# Shaping a minibinder against a MoaD/ThiS family protein

The target is a MoaD/ThiS family protein from Candidatus Lokiarchaeota.

Target sequence: MKEMNSITIELRIFANLRDILGFKITKLDITKGSTIRDLLFYIRDNFSAGADFIQNVLDSTGEKMLPYVKILINGRILMGSNLLKTEINEENSVIAIFPPVGGG

The binder is a helical miniprotein of 77 residues.

Starting sequence: SSEEEEEEKRRLEILYEFLDEISDLVQENRVNLEILEKYLRIVRKMMESEIFKGEAAQSILQLIEEYIKAAIAKLSQ

A model of the two together, with the target as the first chain:
């Protein structure tokens, strides 16, 4: 069921995060304007392996991404100190999460 | 244009599928240094290709290159 002001995004998960979450690609309905941090916490809270997922992406404070984790929106790598505050506003955006190589 | 956007999406999908396949092989221990070095050469040729010159395509290719290089380094220990 899709709520007003919702957009559908495609979430792509790579490498060992797939083993953690149990899928490669899924579609999610999120509130238009949700940040990347909001999306990561949504994954934490709504998937059975969410606690393991978030430990592989964010530091213990939840304020910073771990080194070498990459997040892309529509193929573009997010960069800078404010990357977690980047808003997702476009229907059918593709969000890709790639963990560090070597068991991060 | 809409046509140009759709073509870009198809190119990025190809790159995501490529990353998918390499990632699976590495995770399953189905690669060796020879295979990884071949993939590295292919990725570098793709980076020089007119097909993948877009900023988004280059970003994904750089991630694939980093992944392969790290996998090579791990196997070379």
């Amino acid at each position: 069921m899709k709520e007003m002001n919702s957009i559908t995004i495609e979430l792509r998960i790579f490498a060992n995060l797939r083993d953690i979450l149990g899928f490669k690609i899924t579609k999610l309905d999120i509130t238009k304007g949700s940040t990347i941090r909001d999306l990561l916490f949504y994954i934490r809270d709504n998937f059975s392996a969410g606690a393991d997922f978030i430990q592989n992406v964010l530091d213990s404070t939840g304020e910073k991404m771990l080194p070498y984790v990459k997040i892309l929106i529509n193929g573009r790598i997010l960069m800078g100190s404010n990357l977690l505050k980047t808003e997702i506003n476009e229907e059918n955006s593709v969000i890709a999460i790639f963990p560090p190589v070597g068991g991060g | 244009s809409s046509e140009e956007e759709e073509e870009e999406k198809r190119r990025l999908e190809i790159l995501y599928e490529f990353l998918d396949e390499i990632s699976d092989l590495v995770q399953e221990n189905r690669v060796n240094l020879e295979i990884l070095e071949k993939y590295l050469r292919i990725v570098r040729k793709m980076m020089e290709s007119e097909i993948f010159k877009g900023e988004a395509a280059q970003s994904i290719l750089q991630l694939i290159e980093e992944y392969i290089k790290a996998a090579i380094a791990k196997l070379s220990q």

The site on the target includes strand residues such as Arg12, Phe14, Leu72 and Phe98, a helix carrying Asn16, Arg18 and Asp19, and loops containing Gly75 and Val101. The binder faces it with helices 1 and 3.

All structures and binding changes here are computed predictions, not measurements. Each trial is made on, and compared with, the best design so far, called the baseline. Mutations are always in the binder.

## Hydrophobic and charged contacts along helices 1 and 3

Trial 1 is Leu19Ala, in helix 1, where the leucine rests against the target's Phe14 and Phe98. Predicted binding is essentially unaffected, and the baseline stays. Alanine keeps Phe14 but no longer reaches Phe98, while the binder's Gln27 gains a hydrogen bond to the backbone of target Ala15. Either the lost contact matters little or the new bond offsets it.

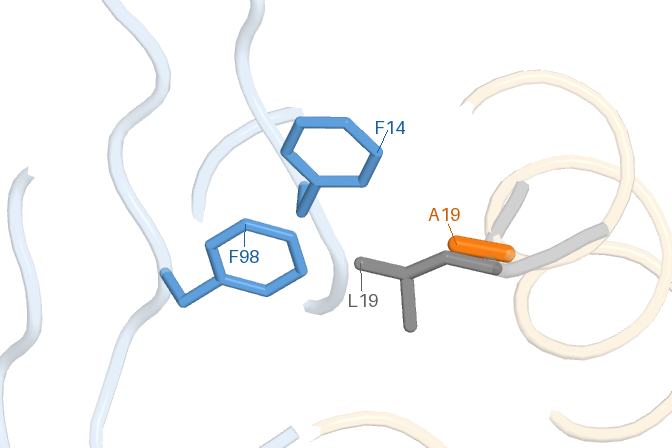
Leu19Ala beside target Phe14 and Phe98, with the old side chain in gray, the new one in orange and target residues in blue. The close-ups each come from a single predicted structure, whose polar contacts are dashed; a bond that most other predictions lack is treated as absent in the text.

Trial 2 is Glu13Ile. This helix 1 glutamate forms a salt bridge with target Arg12, though it also lies near the like charge of target Glu10. The variant shows poorer predicted binding and is dropped. It has no reliable placement on the target, so its contacts cannot be read. Isoleucine cannot pair with arginine, and that loss may outweigh any relief from repulsion.

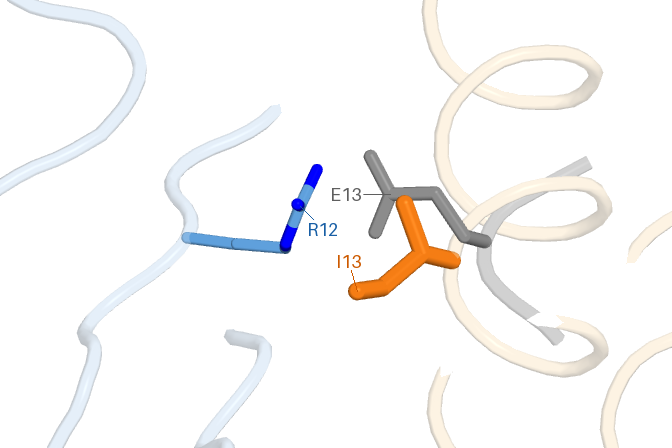
Ile replacing Glu13, shown with target Arg12.

Trial 3 is Ala71Leu, in helix 3, where the alanine only grazes target Val101. Of the two designs, the baseline is predicted to bind better, so alanine stays. Leucine does settle against Val101, and the contacts do not explain why it fares worse. An added hydrophobic contact need not be an improvement.

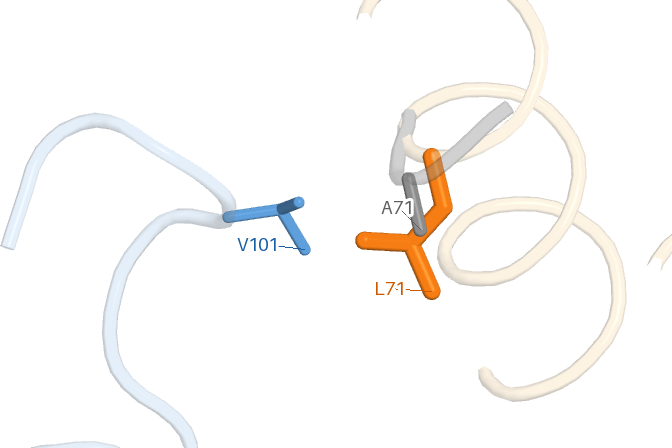
Ala71Leu next to target Val101.

Trial 4 is Glu55Gly/Ser59Ile, both in helix 3. Glu55 forms a salt bridge with target Arg76, and Ser59 lightly brushes target Gly75 and Ile77. With this pair in place, the binder is predicted to underperform the baseline, and neither is kept. Ile59 lies against Ile77, but Gly55 holds no stable contact and the binder's Ile60 leaves Gly75. A more flexible helix or a crowded loop could be responsible; the pair does not tell us which.

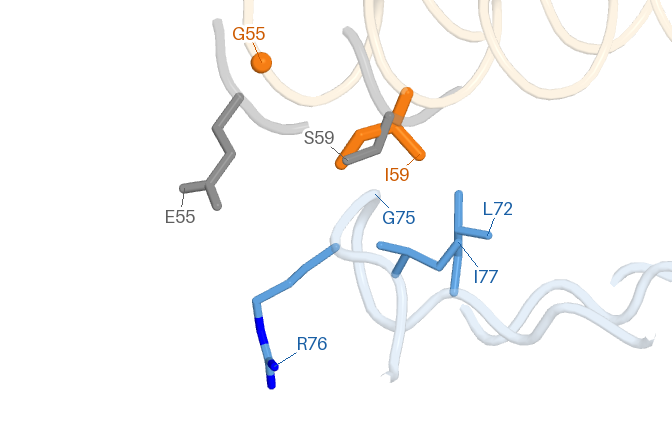
Glu55Gly/Ser59Ile with target Leu72, Gly75, Arg76 and Ile77.

Trial 5 is Tyr16Trp/Asp20Leu, in helix 1. Tyr16 lies against target Arg12, Phe14 and Ala96 and hydrogen-bonds to the backbone of Gly75, while Asp20 pairs with target Arg18. Predicted binding suffers badly, and the pair is discarded. The variant cannot be placed with confidence. Tryptophan is bulkier and lacks the tyrosine hydroxyl, and leucine cannot form a salt bridge, so either or both could be at fault.

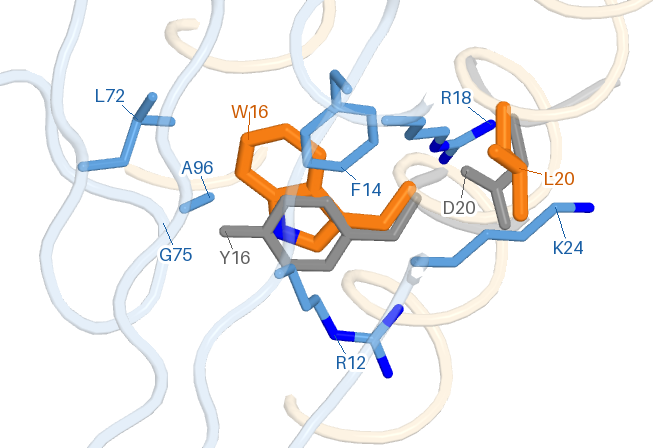
Tyr16Trp/Asp20Leu laid onto the baseline's pose, with target Arg12, Phe14, Arg18, Lys24, Leu72, Gly75 and Ala96.

Trial 6 is Leu19Phe, returning to the leucine that touches target Phe14 and Phe98. The variant shows about the same predicted binding, and leucine remains. The new ring meets both phenylalanines, while the binder's Ile60 loses its contact with target Gly75. Since alanine, leucine and phenylalanine fare alike, this position seems tolerant of size among nonpolar side chains.

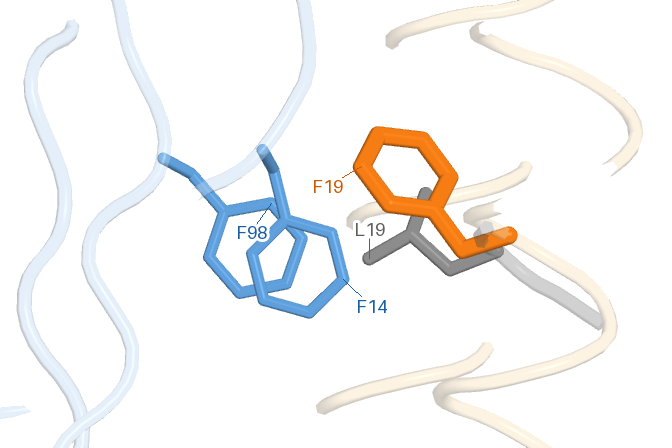
Leu19Phe with the rings of target Phe14 and Phe98.

## The far end of helix 1 and the following loop

Trial 7 is Gln27Met, at a helix 1 position where glutamine leans on target Ala15. Neither the baseline nor the variant is clearly the better binder in the prediction, so the baseline stands. Methionine touches target Asn16 as well as Ala15, but this extra nonpolar contact apparently adds little.

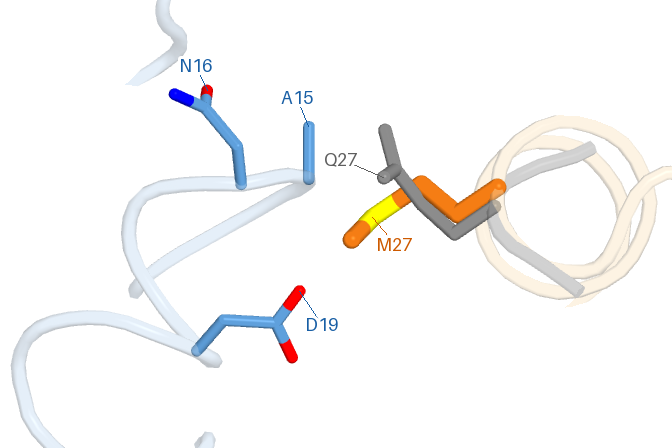
Gln27Met near target Ala15, Asn16 and Asp19.

Trial 8 is Gln27Leu, replacing the same glutamine beside target Ala15. With leucine in place, the binder is expected to match the baseline, which again stays. Leucine also reaches Ala15 and Asn16. This edge of the site is partly polar, which may be why aliphatic side chains earn nothing here.

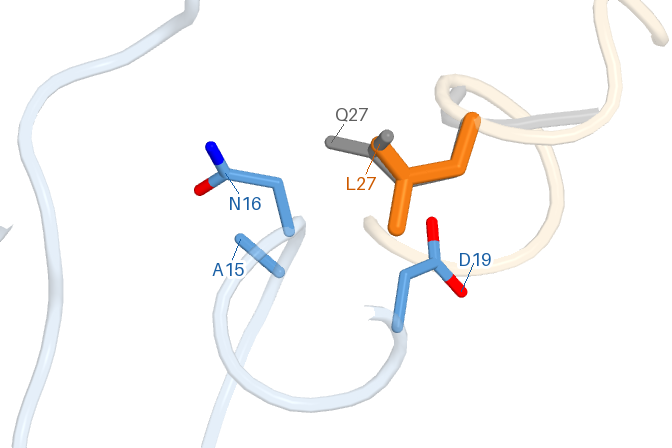
Gln27Leu near target Ala15, Asn16 and Asp19.

Trial 9 is Asn29Gly, in the loop after helix 1, where the asparagine has no lasting contact with the target. Predicted binding improves, and the variant becomes the baseline. Glycine makes no such contact either, so the gain is presumably indirect. It can adopt backbone angles that strain other residues, and may ease the turn out of the helix.

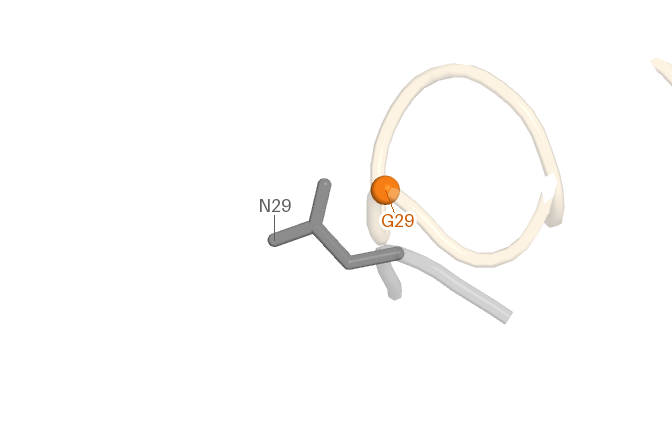
Asn29Gly, with no target residue close enough to be drawn.

## Around the target's arginines

Trial 10 is Glu13Asp/Leu19Phe, in helix 1. Glu13 pairs with target Arg12 near Glu10, and Leu19 sits on target Phe14 and Phe98. The variant shows weaker predicted binding and is set aside. Both new residues keep those partners, but contacts shift elsewhere. Binder Asp20, Ser23 and Gln27 stop packing against target Phe14, Phe98 and Asn16, respectively, while binder Tyr16 picks up Phe98 and binder Ser59 and Leu63 pick up Ile77.

Leu19Phe alone was neutral on the earlier baseline, which casts suspicion on the shorter aspartate without proving the case. It may have to tug the helix to reach the arginine.

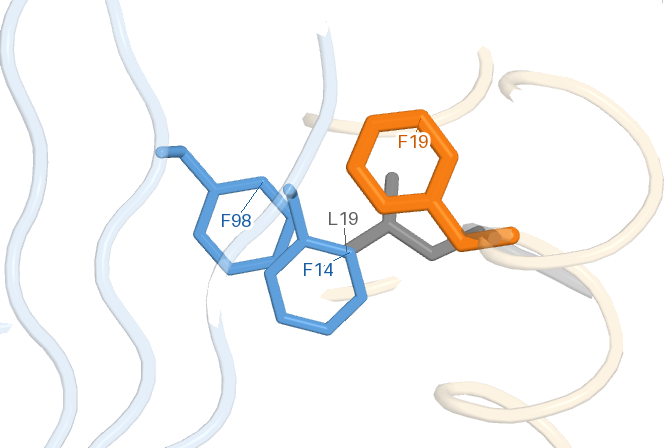
The Leu19Phe mutation of this pair, with target Phe14 and Phe98.

Trial 11 is Lys9Arg/Glu55Pro. Lys9, in helix 1, makes no persistent target contact, while Glu55, in helix 3, has its salt bridge to target Arg76. Of the two designs, the variant is the better predicted binder, and both mutations enter the baseline. Arg9 remains out of steady contact, and Pro55 packs against Arg76, so the salt bridge is evidently dispensable. Unlike the glycine tried here earlier, proline restrains the backbone and offers a nonpolar ring. That could help, but its share cannot be separated from that of Arg9.

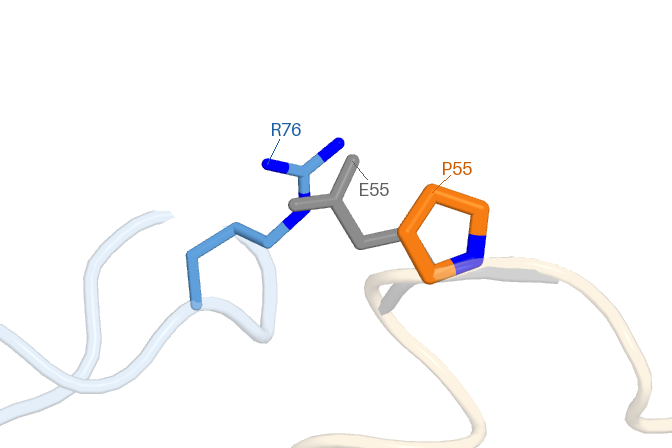
The Glu55Pro mutation of this pair, beside target Arg76.

Trial 12 is Asp20Glu/Gln27Tyr, in helix 1. In the current baseline, Asp20 touches target Phe14 and forms salt bridges with Arg18 and Lys24, and Gln27 touches target Ala15 and Asn16. With this pair in place, the binder is predicted to outbind the baseline, and both are carried forward.

Glu20 keeps the aspartate's contacts and also lies along Lys24. Tyr27 covers Ala15 and Asn16 and extends to target Asp19, to which it hydrogen-bonds. Meanwhile binder Tyr16 comes off target Ala96. A ring with a polar tip plausibly suits this edge better than methionine or leucine, though this trial alone cannot divide the credit.

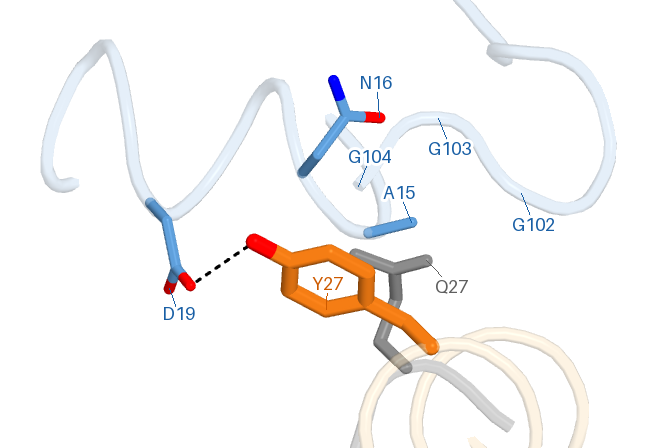
The Gln27Tyr mutation of this pair, with target Ala15, Asn16, Asp19 and Gly102 to Gly104.

## The target's Gly75 loop

Trial 13 is Leu12Gln, in helix 1, where the leucine makes only glancing contact with target Asn74. Predicted binding suffers, and leucine is retained. Glutamine skims Asn74 and Gly75 without forming a hydrogen bond, and binder Tyr16 regains target Ala96. These small changes do not explain the loss; the leucine may help hold the binder's own helices together.

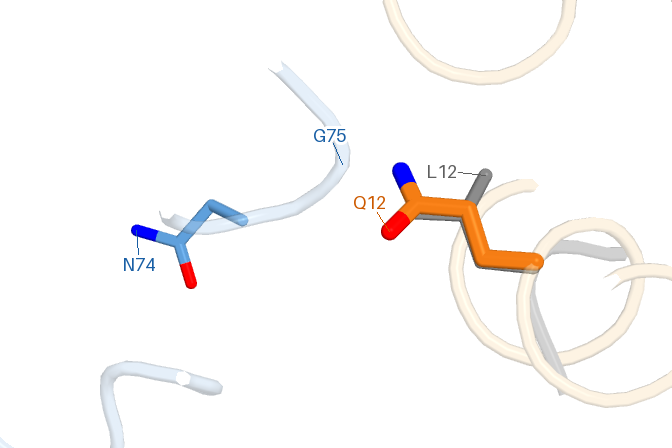
Leu12Gln beside target Asn74 and Gly75.

Trial 14 is Asn32Thr/Ala56Gly. Asn32 is a loop residue with no steady partner on the target, and Ala56, in helix 3, sits against target Gly75. The variant shows poorer predicted binding and is not adopted. Thr32 finds no partner either, and Gly56 only skims Asn74, Gly75 and Arg76. Binder Leu63 loses target Lys70, while binder Tyr16 regains Ala96. The missing methyl group at position 56 is a natural suspect, but the threonine could also contribute.

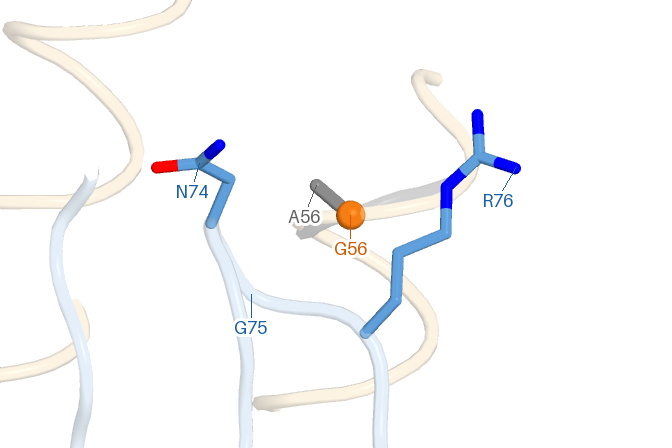
The Ala56Gly mutation of this pair, with target Asn74, Gly75 and Arg76.

Trial 15 is Ala56Gly alone, removing the methyl group that meets target Gly75. Between baseline and variant, the prediction favors the baseline, so alanine stays. Glycine again barely reaches the loop, and binder Tyr16 again touches Ala96. This mutation is therefore enough to lower predicted binding without Thr32. Alanine probably both fits the exposed loop backbone and stabilizes its own helix better than glycine.

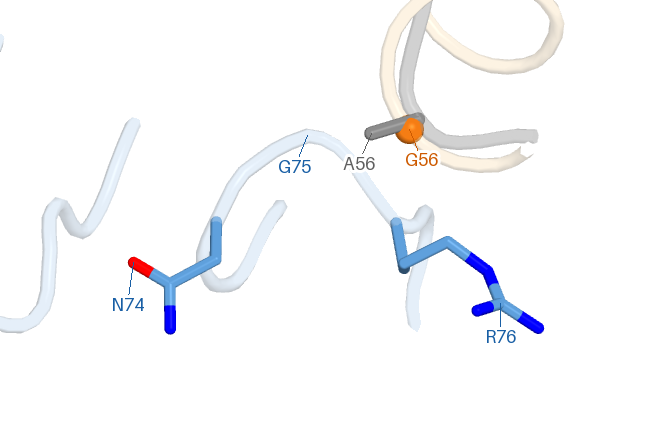
Ala56Gly on its own, facing target Asn74, Gly75 and Arg76.

Trial 16 is Ser59Gly, in helix 3. In this baseline the serine hydrogen-bonds to the backbone of target Gly75 and Ile77 and rests against Arg76. With glycine in place, the binder is expected to fall short of the baseline, and serine is kept. Gly59 has only faint contact with Gly75 and Ile77. A small hydroxyl group seems well matched to the loop backbone, which is also consistent with the poorer showing of the pair containing Ile59.

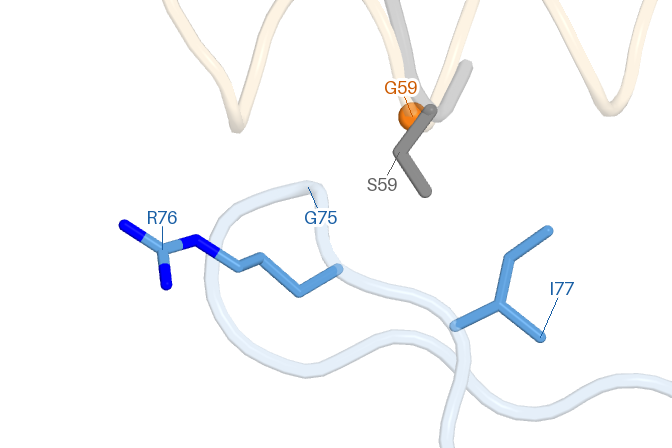
Ser59Gly with target Gly75, Arg76 and Ile77.

## The target's Arg18 and Lys24

Trial 17 is Glu20Asp, in helix 1. The glutamate lies against target Phe14 and Lys24 and forms salt bridges with Arg18 and Lys24. Predicted binding is about the same, so Glu20 stays. Aspartate gives up the packing on Lys24 but keeps Phe14 and the salt bridges, suggesting that charge matters more than length here. Because this variant undoes half of trial 12 at no clear cost, Tyr27 is the likely source of that gain.

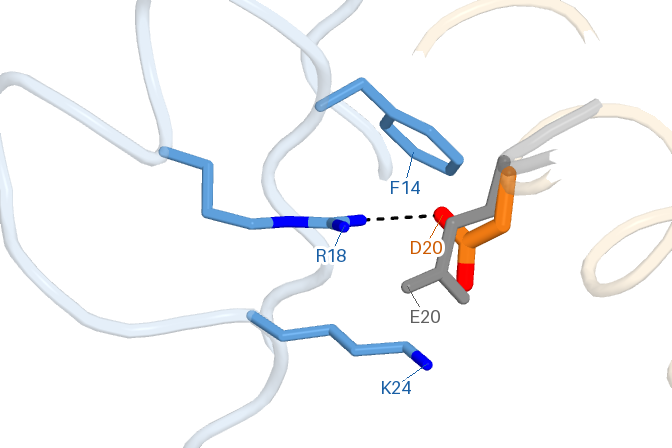
Glu20Asp with target Phe14, Arg18 and Lys24.

## What this target wants from a binder

The best design is the baseline from trial 12, carrying Lys9Arg/Asp20Glu/Gln27Tyr/Asn29Gly/Glu55Pro. It is predicted to bind far better than the starting design, and its interface is modelled with confidence.

Final sequence: SSEEEEEERRRLEILYEFLEEISDLVYEGRVNLEILEKYLRIVRKMMESEIFKGPAAQSILQLIEEYIKAAIAKLSQ

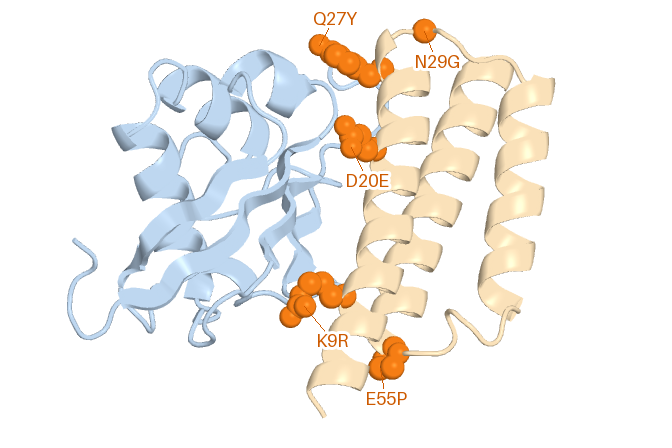
The whole final complex, with the target in pale blue, the binder in pale orange and side chains that differ from the start as orange spheres.

On helix 1, the predictions favor acidic residues opposite the target's positive charges: glutamate at 13 for Arg12, and either glutamate or aspartate at 20 for Arg18 and Lys24. Binder Asp24 also pairs with Arg18, though it was never varied. Tyr16 lies against target Arg12 and Val94 and hydrogen-bonds to the Gly75 backbone. Position 19, over target Phe14 and Phe98, accepts small or large nonpolar side chains, while position 27 appears to reward a tyrosine that reaches target Asp19.

On helix 3, they favor compact side chains against the Gly75 loop: alanine at 56, serine at 59, and proline at 55, which was tested only alongside Arg9. Binder Ile60, Leu63, Tyr67 and Ala70, all untested, continue the packing from target Gly75 across Lys70, Leu72 and Phe98 to Val101. At the margins and beyond, the predictions prefer leucine at 12, alanine at 71 and glycine at 29.

They disfavor isoleucine at 13, glycine at 56 or 59, leucine at 71, glutamine at 12 and, most strongly, the Tyr16Trp/Asp20Leu pair. Overall, the predictions favor matched charges and well-placed hydrogen bonds over added hydrophobic bulk.